Antibody variants against a BrnT family toxin

An arginine on one strand of the target, a BrnT family toxin from Acidithiobacillus, meets aspartates and a tyrosine from the starting antibody Fv. Valines lie along the same stretch of the target, and nearby helices offer lysines and glutamates.

Target sequence: MIIRRIRWDEQKHQSSLEKHGLDFRDADWVLESHYRLDVPVVRNDEMRLQSFAYVFEVLAVLSLAHAERGEESCIISFRKASAEEREMYHEWLENDFTD

Starting design: VH: EVQLVESGGGLVQPGGSLRLSCAASGFTFDIKDMNWVRQAPGKGLEWVGEIYDEADSYTTHYAESVKGRFTISRDDSKNSLYLQMNSLKTEDTAVYYCAREEIVLHRASYIAAGFDPWGQGTTVTVSS VL: DIVMTQTPLSLSVTPGQPASISCKSSQSLLPKYGKTYLNWVLQKPGQSPQRLIYEVSNRFSGVPDRFSGSGSGTDFTLKISRVEAEDVGVYYCMQVRSLTTFGQGTKLEIK

Folding the sequences together gives this model.
Amino acid sequence: MIIRRIRWDEQKHQSSLEKHGLDFRDADWVLESHYRLDVPVVRNDEMRLQSFAYVFEVLAVLSLAHAERGEESCIISFRKASAEEREMYHEWLENDFTD
Amino acid sequence: EVQLVESGGGLVQPGGSLRLSCAASGFTFDIKDMNWVRQAPGKGLEWVGEIYDEADSYTTHYAESVKGRFTISRDDSKNSLYLQMNSLKTEDTAVYYCAREEIVLHRASYIAAGFDPWGQGTTVTVSS
Amino acid sequence: DIVMTQTPLSLSVTPGQPASISCKSSQSLLPKYGKTYLNWVLQKPGQSPQRLIYEVSNRFSGVPDRFSGSGSGTDFTLKISRVEAEDVGVYYCMQVRSLTTFGQGTKLEIK
């Protein structure tokens, strides 16, 4: 069975979980969403993605920061989207999303 | 309303220490990168340093002129940013601004757009 | 560090006339990943700095359309098509590609 290889720094996972209440183990809620919006972000000359999706399990638009290397996803943060991010996501769905 | 308010400035002797605070309100502070910028009397703007949010482990960077003497920290539970200044020199005399990194979110774009808002500034005078 | 050099450092302009400010970076600001992080900031007399233009040429909300930015690589320009009294202040270019650095500032005055 091929399982998506999701990795993270465990100290970071515990910090993020305490702060935002979202477990990195549930990152597939965003990563596998058909309605996922990926926004490239450059930090210290390194590329990563900030991905957004509405997630029914929490009834919210979630924001997932991750770096992709082949078949591995390194999770950096997992939280609810900010009001501004949610507005951007909804505008994207209305204007640019194509099924 | 989005607002930043600095405090803690004052008169201090060379070699002394001072701690500045910046109180944030009206936005989600804990997901924003924060900056300190200073302006010496009659001079231009000089970036002092930055601190990332929790997603990037609160990583800090500093201008060479203050590295090793200044420390930036934040307390997300209090919506507060701090600047600890040690071994102060007369050339550190300036108005100190806190400033929030501005990100423009538009159509799958995450654009670093400078700083907004800026605080009103707090004055630090380093003099014998 | 990327050094930002502005010219001129001072402008005195008759109201209604154009103004132009040059900003040059010591290293290319052409992005590795597609965005040029060159911004313009205005500090009006006695005030904190305020945002003006981002990503070379995009005006923030509330910025009059007489302000325009252009350029690429190492050479950037801010233009004001018709200077008004409210435009007085010091203009800074600002890069955020690698840390943050400001130009020296260009003081705009009305004569």

All structures and changes in binding here are computed, not measured. HC and LC mark the binder's heavy and light chains, each numbered sequentially; residues without either label belong to the target.

How does HC Arg107Asn/LC Tyr33Ser alter the starting design's interaction with the target?

Prediction: The interaction is greatly diminished. LC Tyr33 packs against Val42 and Met47, while HC Arg107 has no lasting contact. The variant cannot be placed reliably, so lost tyrosine packing is only a possible cause. Neither mutation is kept.

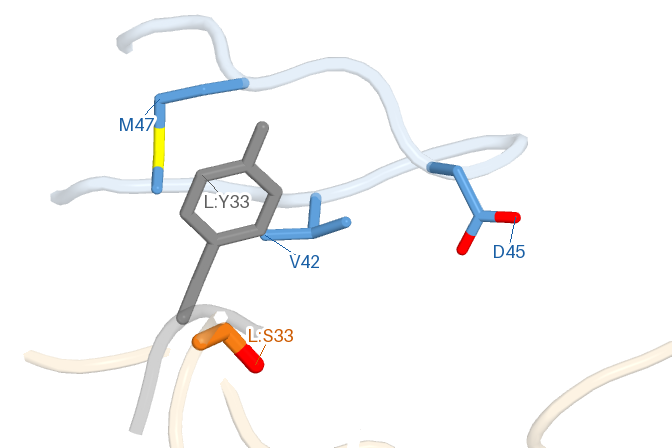
LC Tyr33Ser, with the old side chain gray, the new one orange, and target Val42, Asp45 and Met47 blue. Each close-up shows one of several predicted models, with close polar atoms joined by dashes; the text follows the consensus of the predictions, so the two can differ.

Does HC Tyr52Asp bind better or worse than the starting design?

Prediction: Neither; binding is about the same. Aspartate keeps the hydrogen bond to Asn44 but gives up the tyrosine's packing on Arg43, suggesting that the ring is dispensable. Elsewhere, a salt bridge to Asp45 appears and one to Glu84 disappears. The starting design stays.

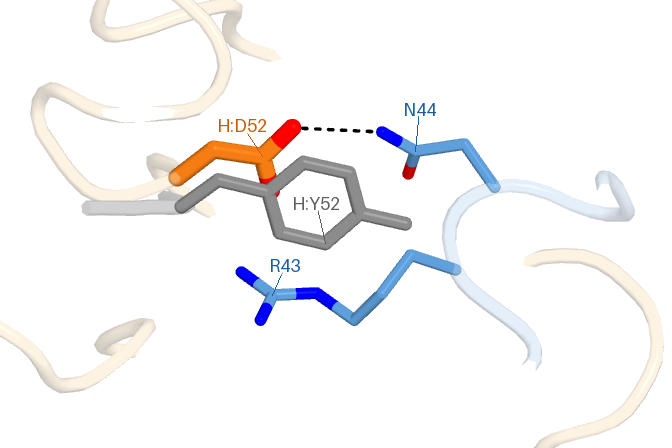
HC Tyr52Asp with target Arg43 and Asn44.

Is HC Ile31Asp/Ile111Pro affinity-enhancing, affinity-reducing or neutral?

Prediction: Affinity-reducing. HC Asp31 packs on Arg79 as isoleucine does and adds a salt bridge, but sits near the like charge of Glu85. HC Pro111 rests on Val39, where isoleucine has no steady contact. Repulsion or a stiffened loop may outweigh these gains, and both mutations are dropped.

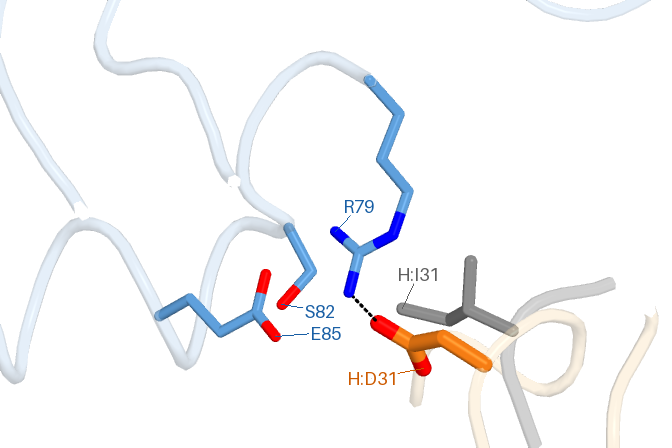
HC Ile31Asp with target Arg79, Ser82 and Glu85.

What does HC Thr28Asp do to recognition of the target?

Prediction: Recognition improves. This CDR-H1 threonine has no regular partner, and aspartate only grazes Ser82 and Ala83. Its negative charge may suit the start of the helix there. HC Arg107 also gains packing on Asp96. This variant becomes the best design so far.

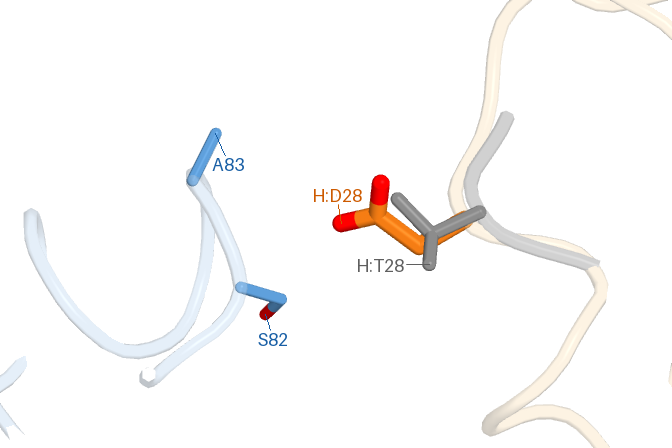
HC Thr28Asp with target Ser82 and Ala83.

In which direction does HC Ile31Asp/Ala108Gly shift affinity?

Prediction: Sharply downward. HC Asp31 trades packing on Arg79 for a salt bridge. HC Gly108, like the alanine, only brushes the region around Val39, but may loosen CDR-H3. HC Lys32 loses its salt bridge to Glu84, as in the other HC Asp31 variant, though neither isolates the aspartate. The pair is discarded.

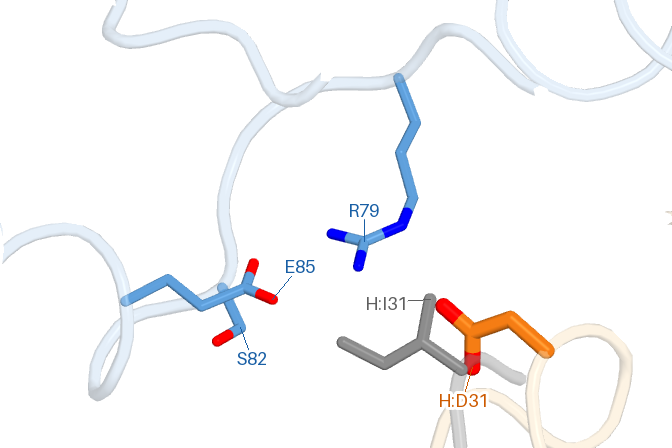
HC Ile31Asp beside target Arg79, Ser82 and Glu85.

How does HC Tyr110Leu alter the interaction?

Prediction: It is greatly diminished. This CDR-H3 tyrosine lies against Val39, Val41, Gln50 and Phe52 and hydrogen-bonds to Glu85. Leucine retains only the Val39 packing, so hydrophobicity without the ring's reach and hydroxyl seems insufficient. Tyrosine stays.

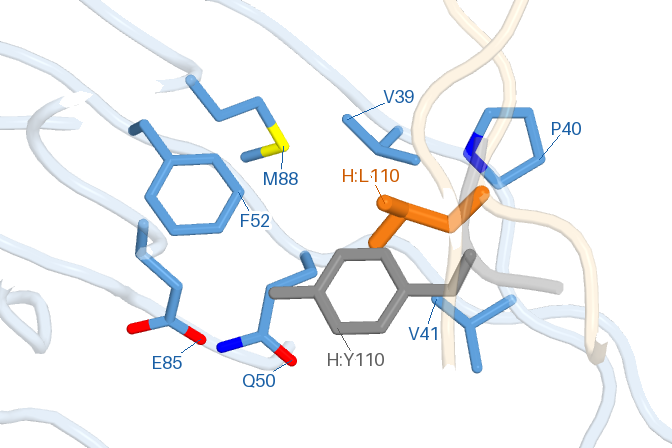
HC Tyr110Leu with target Val39, Val41, Gln50, Phe52 and Glu85.

Does HC Tyr110Val bind better or worse than the best design so far?

Prediction: Worse; binding drops. Valine also packs only on Val39, losing the tyrosine's wider packing and its bond to Glu85. The contacts do not explain why valine costs less than leucine. Tyrosine is again retained.

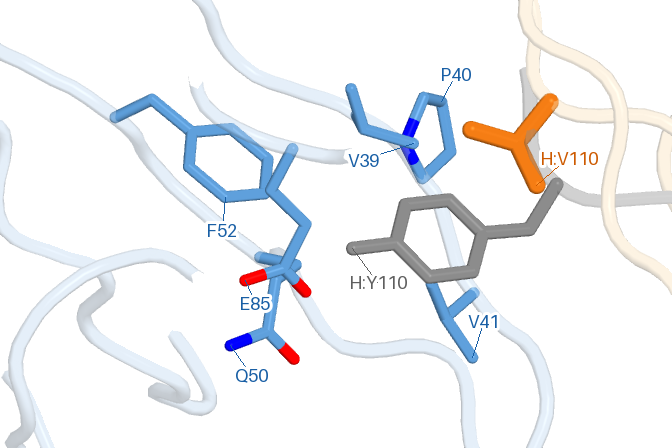
HC Tyr110Val with target Val39, Val41, Gln50, Phe52 and Glu85.

Is HC Asp33Glu/Ala55Trp affinity-enhancing, affinity-reducing or neutral?

Prediction: Strongly affinity-reducing. HC Glu33 keeps the salt bridge to Arg43 and adds packing. HC Trp55, in CDR-H2, keeps the backbone hydrogen bond to Lys12 and presses against Ser77 and Arg79. The extra bulk may displace neighbours, since HC Lys32 loses its bridge to Glu84, but the cause is uncertain. Neither mutation is kept.

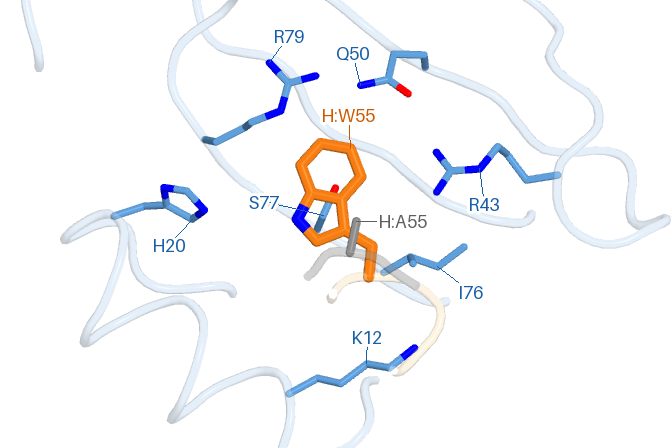
HC Ala55Trp with target Lys12, Arg43, Ser77 and Arg79.

How does HC Ser57Gln affect recognition?

Prediction: Recognition suffers. This CDR-H2 serine just reaches Lys12, and glutamine just reaches Asp9. Such faint contacts explain little, although HC Glu54 also loses its packing on Lys19. Serine stays.

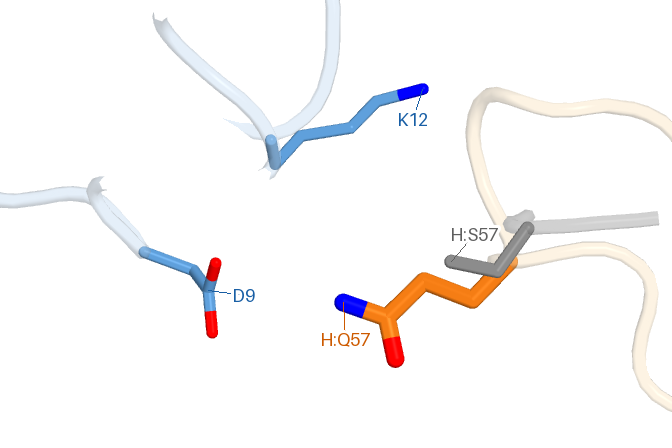
HC Ser57Gln with target Asp9 and Lys12.

Which way does HC Tyr52Arg/LC Lys35Phe shift affinity?

Prediction: Upward; affinity likely rises. LC Phe35 gives CDR-L1 a hydrophobic contact with Val42 that lysine lacks. HC Arg52 loses the tyrosine's Arg43 packing and Asn44 hydrogen bond and puts positive charge near Arg43, which nevertheless gains a salt bridge from HC Glu101. The mutations' contributions cannot be separated, and both are carried forward.

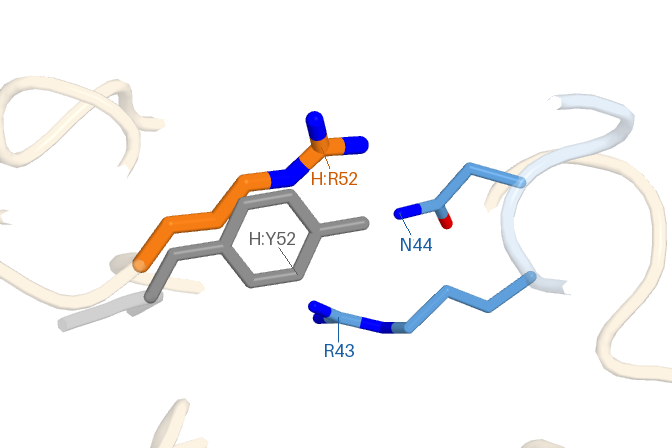
HC Tyr52Arg with target Arg43 and Asn44.

How does HC Asp28Phe/LC Tyr33Trp alter the interaction?

Prediction: It is greatly diminished. Beforehand, HC Asp28 skims Ser82 and Ala83, and LC Tyr33 packs on Val42, Glu46 and Met47. No dependable model of the variant's complex emerges, so lost charge and excess bulk remain guesses. Both mutations are dropped.

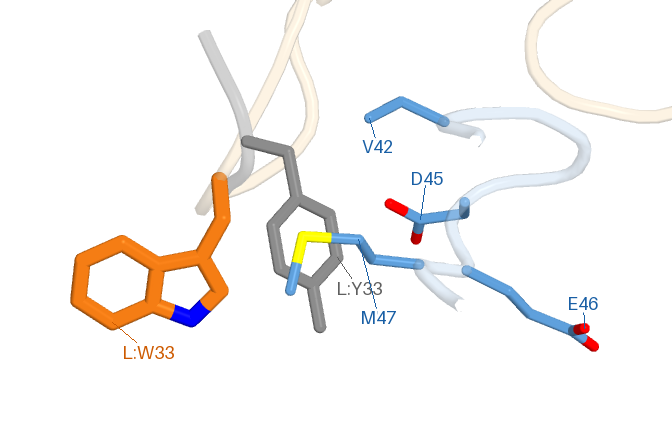
LC Tyr33Trp, laid onto the earlier design's pose, with target Val42, Asp45, Glu46 and Met47.

Does HC Arg52Gly/Ala55Gly bind better or worse than the best design so far?

Prediction: Far worse. Before mutation, HC Arg52 lies near Arg43 and the HC Ala55 backbone bonds to Lys12. The glycines may make CDR-H2 too flexible, but the variant's placement is too uncertain to reveal its contacts. Neither is kept.

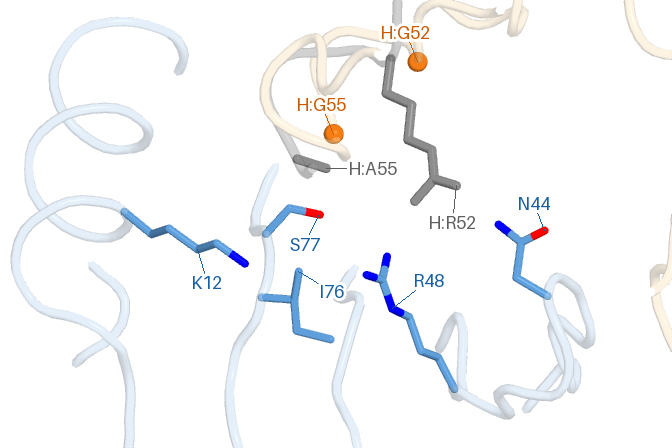
HC Arg52Gly/Ala55Gly with target Lys12, Asn44, Arg48, Ile76 and Ser77.

Is HC Asp56Tyr/Ala112Thr affinity-enhancing, affinity-reducing or neutral?

Prediction: Roughly neutral. HC Tyr56 replaces salt bridges to Arg43 and Arg48 with packing and a hydrogen bond on Arg48. HC Glu50 now pairs with Arg43, perhaps compensating. HC Thr112, like the alanine, only brushes Val42. The best design so far is unchanged.

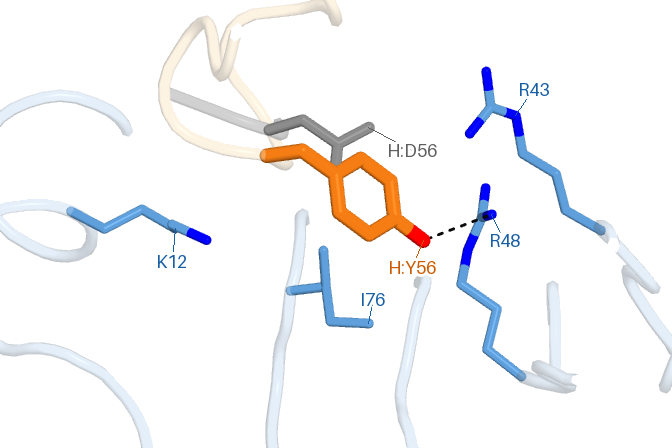
HC Asp56Tyr with target Lys12, Arg43, Arg48 and Ile76.

What does LC Tyr37Lys do to recognition?

Prediction: Recognition looks essentially the same. The tyrosine lightly touches Val42, Arg43 and Asp45, whereas lysine packs on Asn44. Its CDR-L1 neighbours also engage Asn44, while LC Tyr33 and LC Phe35 lose their Val42 packing, an apparently even trade. The mutation is not adopted.

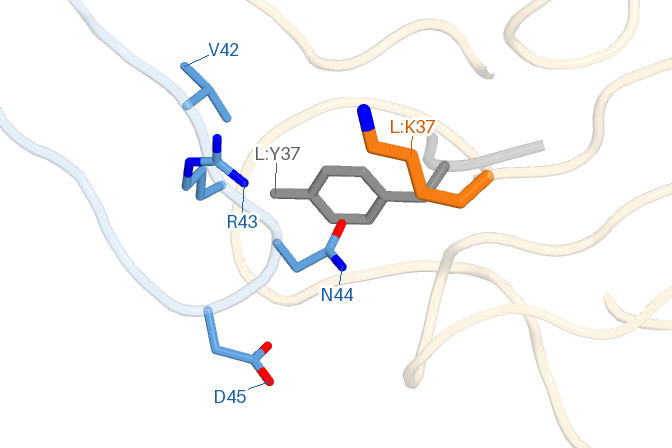
LC Tyr37Lys with target Val42, Arg43, Asn44 and Asp45.

In which direction does HC Ser109Thr/LC Pro31Ser shift affinity?

Prediction: Upward. With its extra methyl group, HC Thr109 packs on Val42 as well as the serine's partner, Pro40. LC Ser31 grazes Asn44 and Asp45, where proline has no steady contact, and the LC Lys32 backbone now bonds to Asp45. HC Lys32 regains its salt bridge to Glu84, while HC Asp56 loses its bridge to Arg43. Added packing or a more adaptable CDR-L1 could explain the gain, and both mutations are kept.

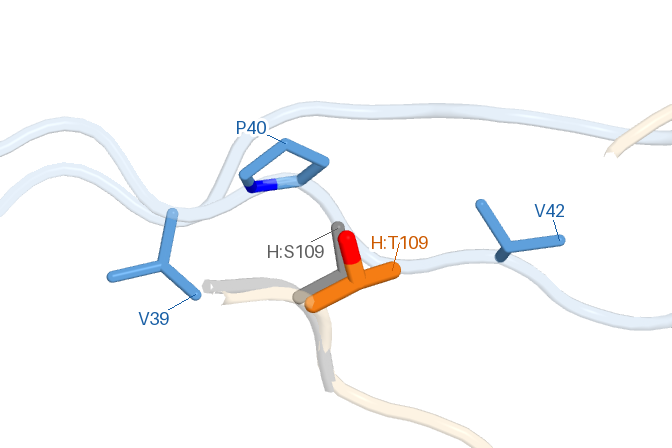
HC Ser109Thr with target Val39, Pro40 and Val42.

The best design overall carries HC Thr28Asp/Tyr52Arg/Ser109Thr and LC Pro31Ser/Lys35Phe, and is predicted to bind far better than the start.

Final design: VH: EVQLVESGGGLVQPGGSLRLSCAASGFDFDIKDMNWVRQAPGKGLEWVGEIRDEADSYTTHYAESVKGRFTISRDDSKNSLYLQMNSLKTEDTAVYYCAREEIVLHRATYIAAGFDPWGQGTTVTVSS VL: DIVMTQTPLSLSVTPGQPASISCKSSQSLLSKYGFTYLNWVLQKPGQSPQRLIYEVSNRFSGVPDRFSGSGSGTDFTLKISRVEAEDVGVYYCMQVRSLTTFGQGTKLEIK

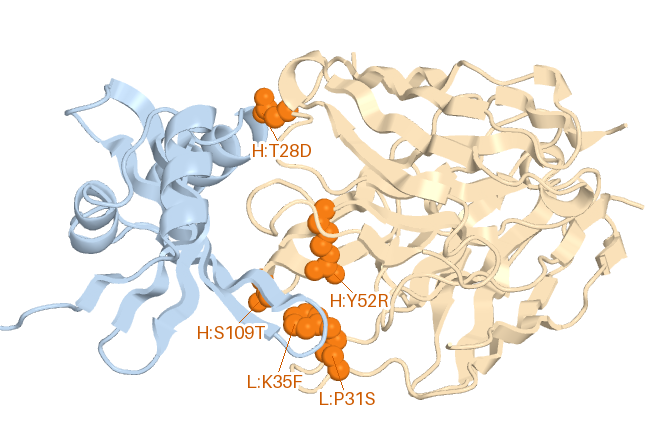
The final complex, with the target pale blue, the binder pale orange, and side chains that differ from the start as orange spheres.

The predictions favor a binder that covers the target's hydrophobic stretch from Val39 to Val42. The clearest preference is for HC Tyr110, which in the final model packs on Val39, Val41 and Phe52 and pairs its backbone with those of Pro40 and Val42. HC Thr109 and the aromatic LC Tyr33 and LC Phe35 gather around Val42, though none is tested alone.

Around this core, the models favor complementary charges: HC Asp33 and HC Glu101 for Arg43, HC Asp56 for Arg48, HC Asp76 for Lys19, HC Lys32 for Glu84, and LC Arg97 for Asp45. Aspartate is preferred to threonine at HC 28, while HC 52 and LC 37 tolerate some change.

The predictions argue against leucine or valine at HC 110 and glutamine at HC 57. From paired mutations only, they also discourage aspartate at HC 31, tryptophan at HC 55, glycines in the heavy-chain contact loops, and replacing LC Tyr33. An added salt bridge or larger side chain is best judged by what the whole modelled interface gains and loses.